The surface covered by the binder lay mainly along β-strands of the target, a dinitrogenase iron-molybdenum cofactor biosynthesis domain-containing protein from Sulfuracidifex, and mixed nonpolar side chains with charged ones. The binder was a 115-residue nanobody. All structures, and all gains, losses and neutral effects described here, were computed rather than measured.

Target sequence: MICTTVDKDMRIQVFSKGELMILYDPEKKEVVYKEDNVALKSKARRPEATKECIKLKADTILGAHGSFCFPSFMMGRKAGKKLIYADPGTPVFEVKGKEVTISEVLYSSFTAMKERLTEHHT

Starting nanobody sequence: QVQLQESGGGLVQPGGSLRLSCAASGSNVSFYKMGWYRQPPGKQREWVATINVQDTPKYADSVKGRFAISRDNAKNTVYLQMNDLKPEDTAVYYCNAERLDEESWGQGTQVTVSS

Predicted starting complex, target first:
């Protein structure tokens, strides 16, 4: 089972922006769980989305490029999850995913920091 | 927990039509694989139709072409349109909502097809 966040058209979005959280069965190409992405209400959106995926007992966590900041990556690794990423907007039914690398974690961490700085301009 | 309540059952003549409704509360029907099952008199409950979270319907062979399942997310309701009803369609019809290990059932609505 793959846990990820998507828009209403089932296209992968970053953990901090995806409207829905789903569990996806890639063998049957079937969505078996769907709910609002509760992480959007959190101050730490990426880690909260990762925590929810672990709570749902997914074996694989898929994030759109920019989703696996350092806390999310470490949390997923500590929970023994396979961590993969793909381009934002990719239909979940077509995704293959790439293994999350250190460069992906660095990119995601920078993106998370940039988002927090932007959100503090109120 | 999603709560389900069926309605629209009744007595109808052979060849007639009925529309069953399944109103949901406590969660969104769009989050579930929604289904209709039926229990004919003296028989086990059998699958009739499902609509998955991607809005893809599936039907039992015995109802294919006569029944149509649909979902109205704005009304949080699932429908079963039953056309060309036959005496063998007589049963209690149950609405079902399923995701992962979570499953909820309605209390059922009686459909009787008789002259």
């Amino acid at each position: 089972m793959i846990c990820t966040t998507v828009d209403k058209d089932m296209r992968i979005q970053v953990f901090s922006k995806g409207e829905l959280m789903i569990l996806y069965d890639p063998e049957k190409k079937e969505v078996v769980y769907k709910e609002d992405n509760v992480a959007l209400k959190s101050k730490a959106r990426r880690p909260e989305a990762t925590k929810e995926c672990i709570k749902l007992k997914a074996d694989t966590i898929l994030g759109a490029h920019g989703s696996f900041c350092f806390p999310s990556f470490m949390m997923g690794r500590k929970a023994g999850k396979k961590l993969i990423y793909a381009d934002p907007g990719t239909p979940v039914f077509e995704v293959k995913g790439k293994e999350v690398t250190i460069s992906e974690v660095l990119y995601s961490s920078f993106t998370a920091m940039k988002e927090r700085l932007t959100e503090h301009h109120t | 927990q999603v709560q389900l309540q069926e309605s629209g059952g009744g007595l109808v003549q052979p060849g007639g039509s009925l529309r069953l409704s399944c109103a949901a509360s406590g969660s969104n029907v769009s989050f579930y694989k929604m289904g209709w099952y039926r229990q004919p008199p003296g028989k086990q409950r059998e699958w009739v139709a499902t609509i998955n979270v991607q809005d893809t319907p599936k039907y039992a062979d015995s109802v294919k072409g006569r029944f149509a399942i649909s979902r109205d997310n704005a009304k949080n309701t699932v429908y079963l349109q039953m056309n060309d009803l036959k005496p063998e369609d007589t049963a209690v019809y149950y609405c079902n909502a399923e995701r992962l290990d979570e499953e909820s059932w309605g209390q059922g609505t009686q459909v009787t097809v008789s002259s």

Numbering ran sequentially along each chain, without an antibody scheme. The starting model met the target through S30 and F31 in CDR1, V53 and Q54 in CDR2, and R99 and L100 in CDR3. In each round, a script mutated the best nanobody so far, called the baseline, and the variant was compared with it.

The first round combined K33→N in CDR1 with R99→N in CDR3, and predicted binding was greatly impaired. Nanobody K33 had made no steady contact, whereas R99 had rested against target Y33 and hydrogen-bonded to the backbone of target K34. The variant could not be placed with confidence. Asparagine may have been too short to replace arginine, but the two mutations were not separated, and neither was kept.

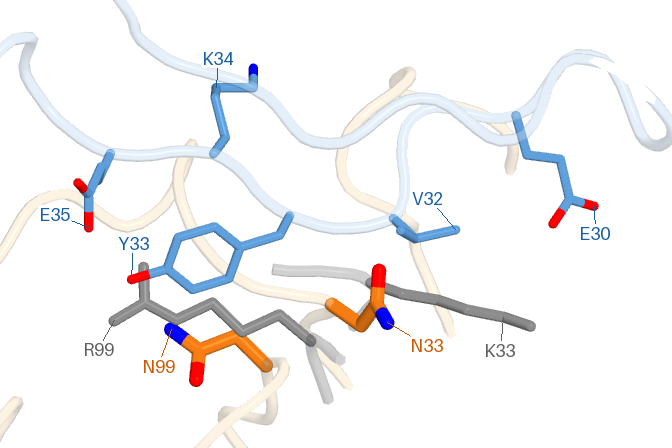
K33→N and R99→N near target Y33, K34 and E35, with old side chains in gray, new ones in orange and target residues in blue. In every panel, a dashed line is a polar contact in that particular model; the discussion ignores those that don't recur across predictions.

For the F31→L variant, computed binding deteriorated sharply. The CDR1 phenylalanine had lain against target K34 and E35, and no reliable pose emerged with leucine. A flat ring probably covered the nonpolar stems of these charged residues better than a smaller, branched side chain could. F31 was retained.

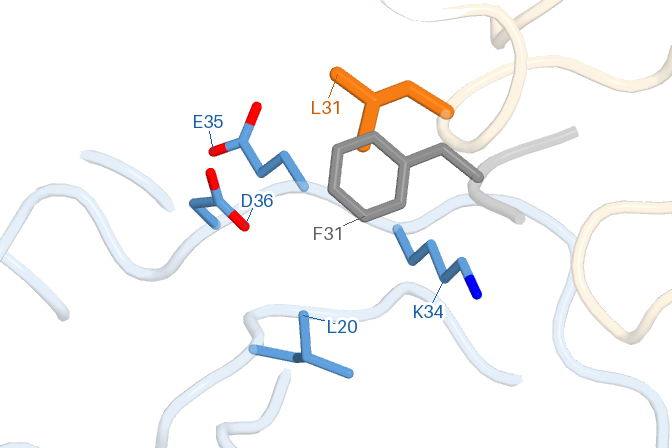
F31→L beside target L20, K34, E35 and D36.

With Q54→W in CDR2, predicted affinity fell far below the baseline. Glutamine had hydrogen-bonded to the backbone of target K29 while touching target V31 and F93. The variant had no dependable pose, perhaps because the bulky indole could not reproduce the geometry of the amide. It was discarded.

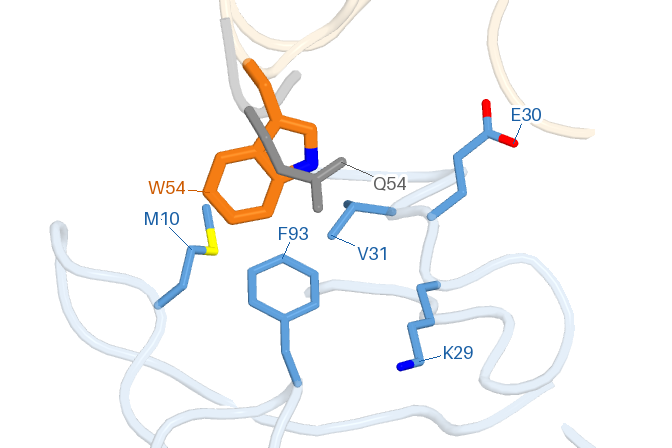
Q54→W near target K29, V31 and F93.

As a result of L100→G in CDR3, little predicted affinity was either gained or lost. The leucine's contacts with target L23 and Y33 disappeared, but the backbone-to-backbone hydrogen bond with target V32 survived. This suggested that the position contributed mainly through its main chain. The baseline kept L100.

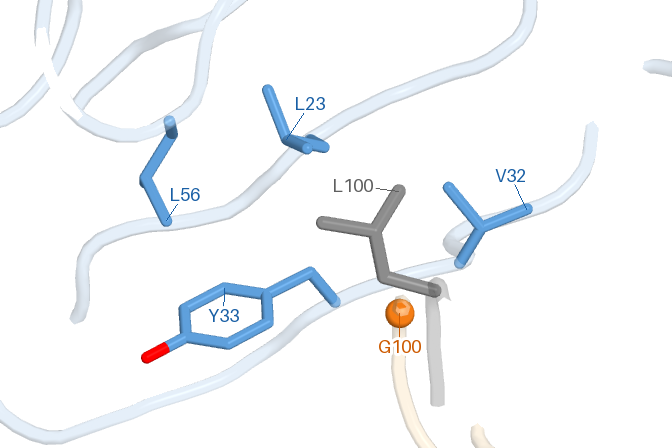
L100→G near target L23, V32 and Y33.

The effect of S30→Y on modelled binding was roughly neutral. Tyrosine preserved this position's backbone hydrogen bond to target K34 and added contact with target L20 and K34, while nanobody V53 gained a backbone hydrogen bond to the same lysine. However, Q54 lost its bond to target K29, and L100 lost contact with target L23. Gains and losses may have cancelled, and the mutation was not adopted.

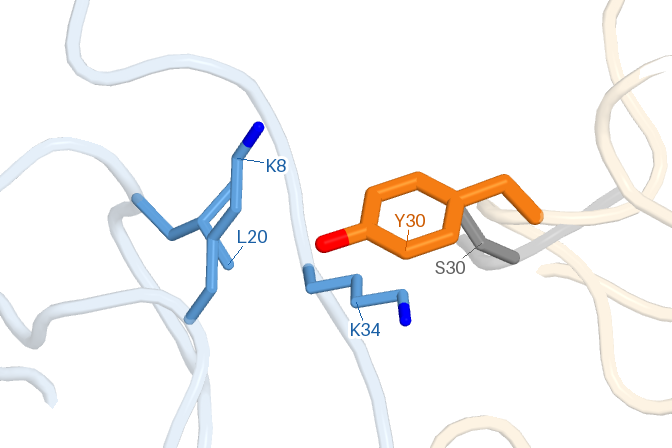
S30→Y near target L20 and K34.

For the V53→E variant, binding was predicted to weaken. Valine had made a nonpolar contact with target V31, and the glutamate variant gave no trustworthy pose. A carboxylate is costly to remove from water, which could explain its poor fit beside a hydrophobic partner. V53 stayed.

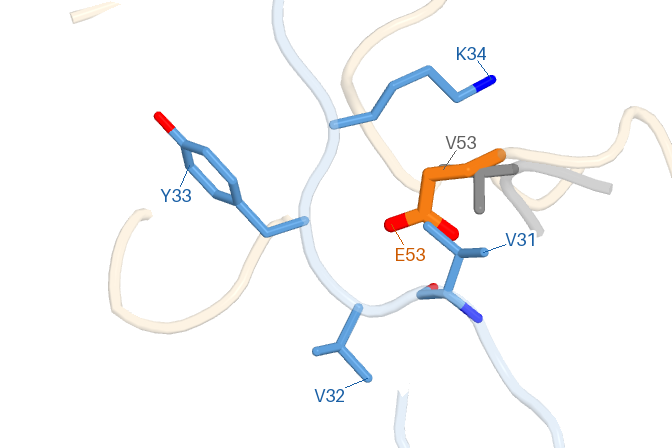
V53→E beside target V31, V32, Y33 and K34.

V53→Y, at the same position, brought a steep decline in computed affinity. The valine's contact with target V31 gave way to a complex too uncertain to interpret. Tyrosine offered ample nonpolar surface, but its rigid ring may have been too large for the space against the strand. The baseline was unchanged.

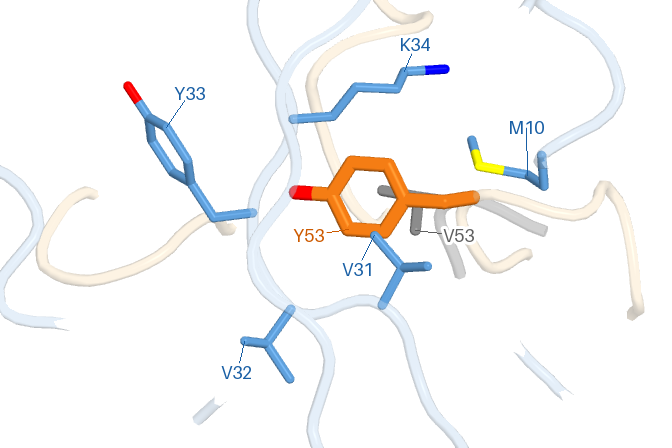
V53→Y near target M10, V31, Y33 and K34.

As a result of S30→H, predicted affinity was lost. Serine had formed a backbone hydrogen bond to target K34, whereas the histidine variant could not be positioned reliably and was dropped. Size alone was an unlikely cause, since the larger tyrosine had been tolerated, and the contacts offered no explanation.

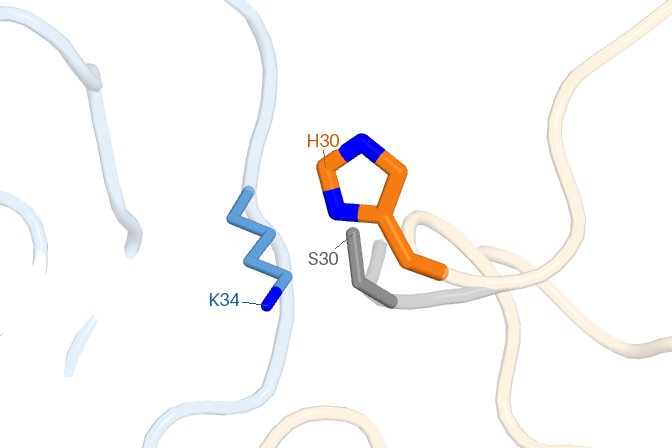
S30→H beside target K34.

P57→I in CDR2 improved predicted binding and entered the baseline. Neither proline nor isoleucine touched the target steadily, so any benefit was presumably indirect. Replacing proline frees the backbone and might have let the loop settle differently. In the new baseline, F31 also reached target L20 and D36, V53 also touched target K34, and R99 formed a salt bridge with target E35, while S30 only grazed target K34.

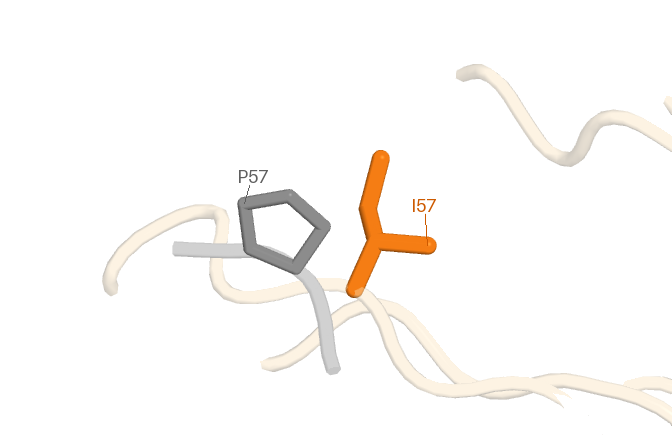
P57→I, with no target residue close enough to be drawn.

For the variant carrying F31→D and V53→W, modelled binding deteriorated severely. F31 had spanned target L20, K34, E35 and D36, and V53 had touched target V31 and K34. No credible pose remained. Aspartate would put a negative charge near two acidic residues, and tryptophan could crowd the strand, but their effects could not be told apart. Both were rejected.

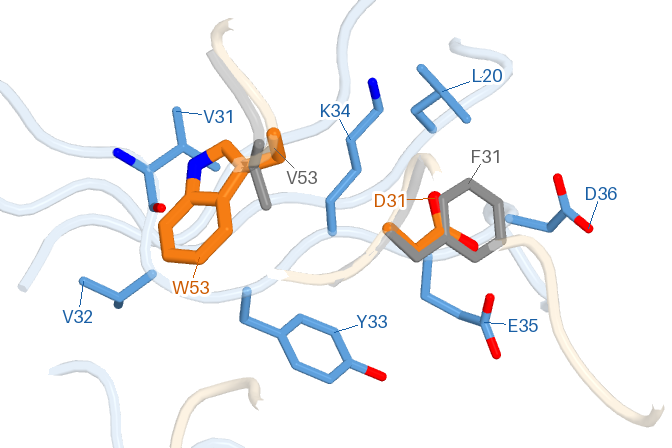
F31→D and V53→W laid onto the earlier design's pose, near target L20, V31, K34, E35 and D36.

With R99→Y, expected affinity dropped far below the baseline. Arginine had combined contact with target Y33, a hydrogen bond to the target K34 backbone and a salt bridge with target E35. The variant's placement was unresolved. Tyrosine, like asparagine earlier, lacked the long, positively charged side chain that probably let one residue do all three jobs. R99 was kept.

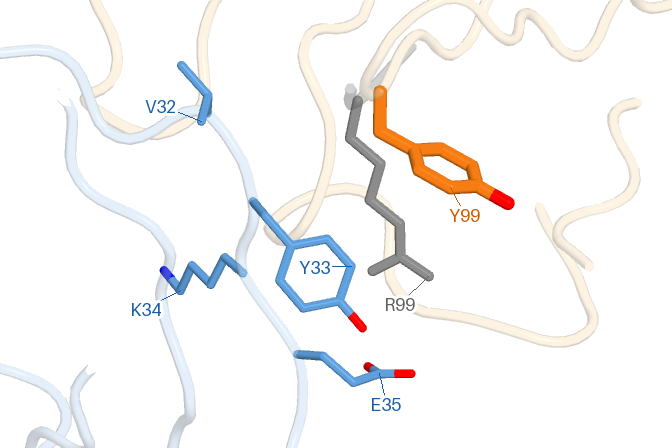
R99→Y laid onto the earlier design's pose, near target Y33, K34 and E35.

As a result of S30→D and V53→M together, predicted affinity was gained, and both were carried forward. Aspartate turned a glancing contact with target K34 into a salt bridge. Methionine kept the valine's contacts with target V31 and K34 and added target V32 and Y33, plausibly because its flexible, unbranched chain could lie along the strand. This round alone could not apportion the credit.

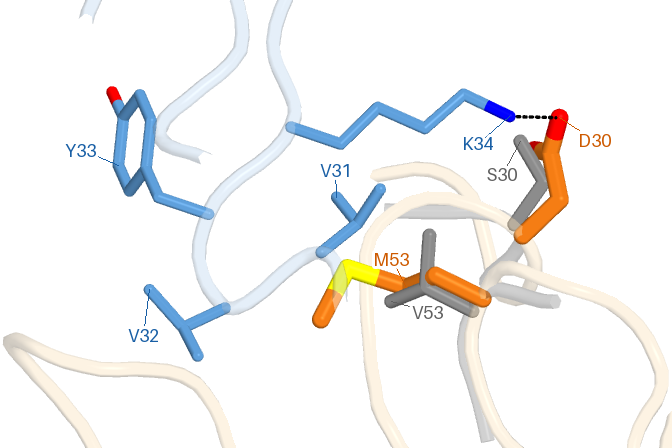
S30→D and V53→M beside target V31, V32, Y33 and K34.

The pairing of F31→V with M53→L greatly impaired computed binding and was not kept. The two original side chains had together covered target L20 and the stretch from V31 to D36, and the variant yielded no convincing pose. Both replacements were hydrophobic but branched and shorter in reach, which suggested that shape mattered. Their individual effects remained unknown.

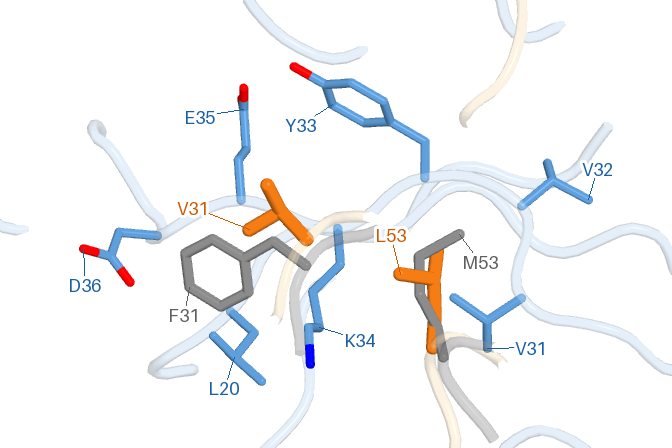
F31→V and M53→L near target L20 and V31 through D36.

For the D30→S reversion, predicted binding persisted essentially unchanged. The salt bridge with target K34 was replaced by a faint contact at no evident cost, as can happen when water competes for a charge pair. This pointed to M53 as the main source of the earlier joint gain. D30 remained in the baseline.

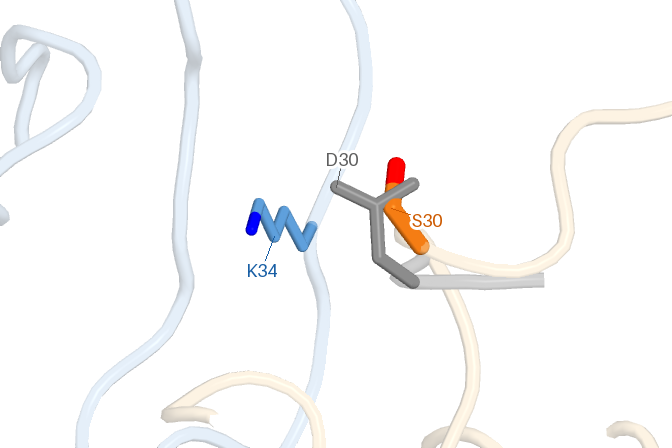
D30→S beside target K34.

Q54→W, tried again on the current baseline, lowered predicted affinity drastically. Glutamine had hydrogen-bonded to the backbone of target K29 and V31. Tryptophan kept the contacts with target E30, V31 and F93 and added target M10, but formed neither bond. The extra nonpolar contact apparently could not make up for them, and Q54 was retained.

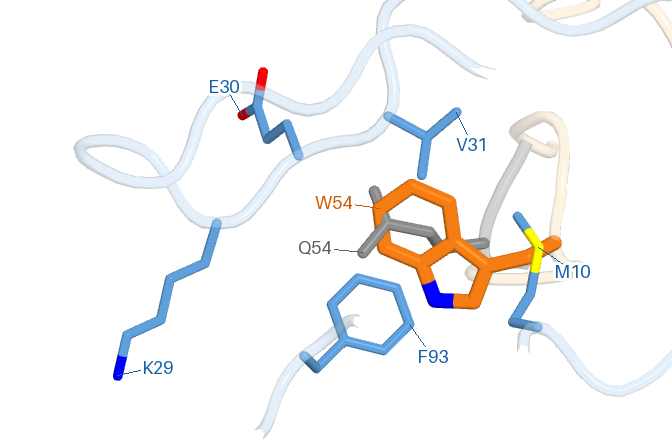
Q54→W among target M10, K29, E30, V31 and F93.

D101→G in CDR3 produced no appreciable change in computed affinity. Neither residue contacted the target steadily, and although neighboring L100 gained contact with target V32, this brought no evident benefit. The baseline kept D101.

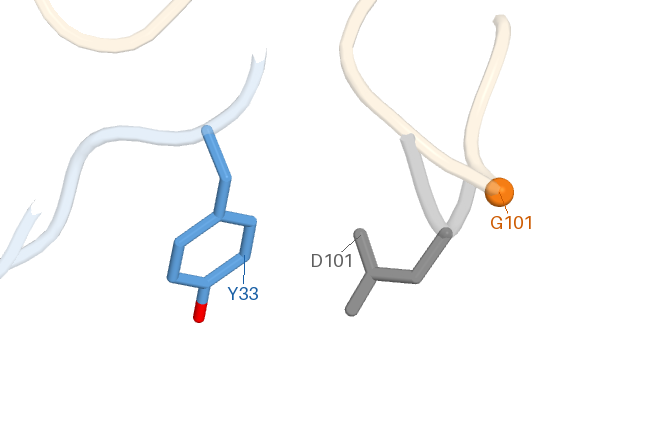
D101→G near target Y33.

The best design overall carried S30→D, V53→M and P57→I. It was predicted to bind far better than the starting nanobody, although its interface was modelled with only moderate confidence.

Final nanobody sequence: QVQLQESGGGLVQPGGSLRLSCAASGSNVDFYKMGWYRQPPGKQREWVATINMQDTIKYADSVKGRFAISRDNAKNTVYLQMNDLKPEDTAVYYCNAERLDEESWGQGTQVTVSS

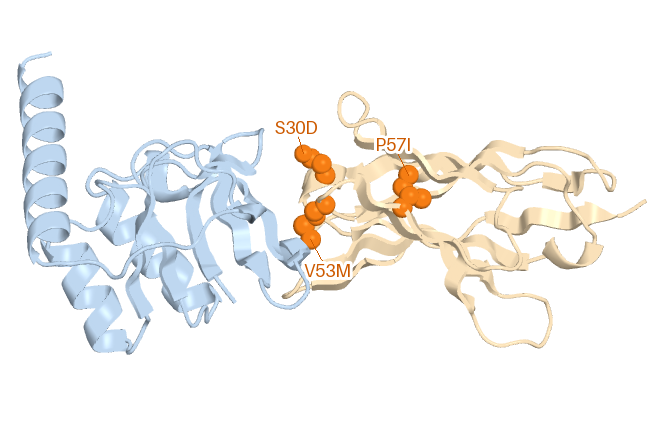
The whole final complex, with the target in pale blue, the nanobody in pale orange and the side chains that differ from the start as orange spheres.

Taken together, the predictions favored a binder that followed the target strand from K29 to D36 and hydrogen-bonded to its backbone. Four nanobody positions appeared to carry the interface: an aromatic ring at 31, over target L20 and K34 to D36; a flexible nonpolar methionine at 53, along target V31 to K34; a glutamine at 54, bonding to the target K29 and V31 backbone; and an arginine at 99, reaching target Y33, K34 and E35. Position 100 seemed to need mainly its backbone bond to target V32, and isoleucine was preferred to proline at 57, away from the contact surface. Position 30 accepted serine, aspartate or tyrosine, but not histidine. The predictions argued against smaller side chains at 31, acidic or aromatic ones at 53, tryptophan at 54, and giving up the arginine at 99.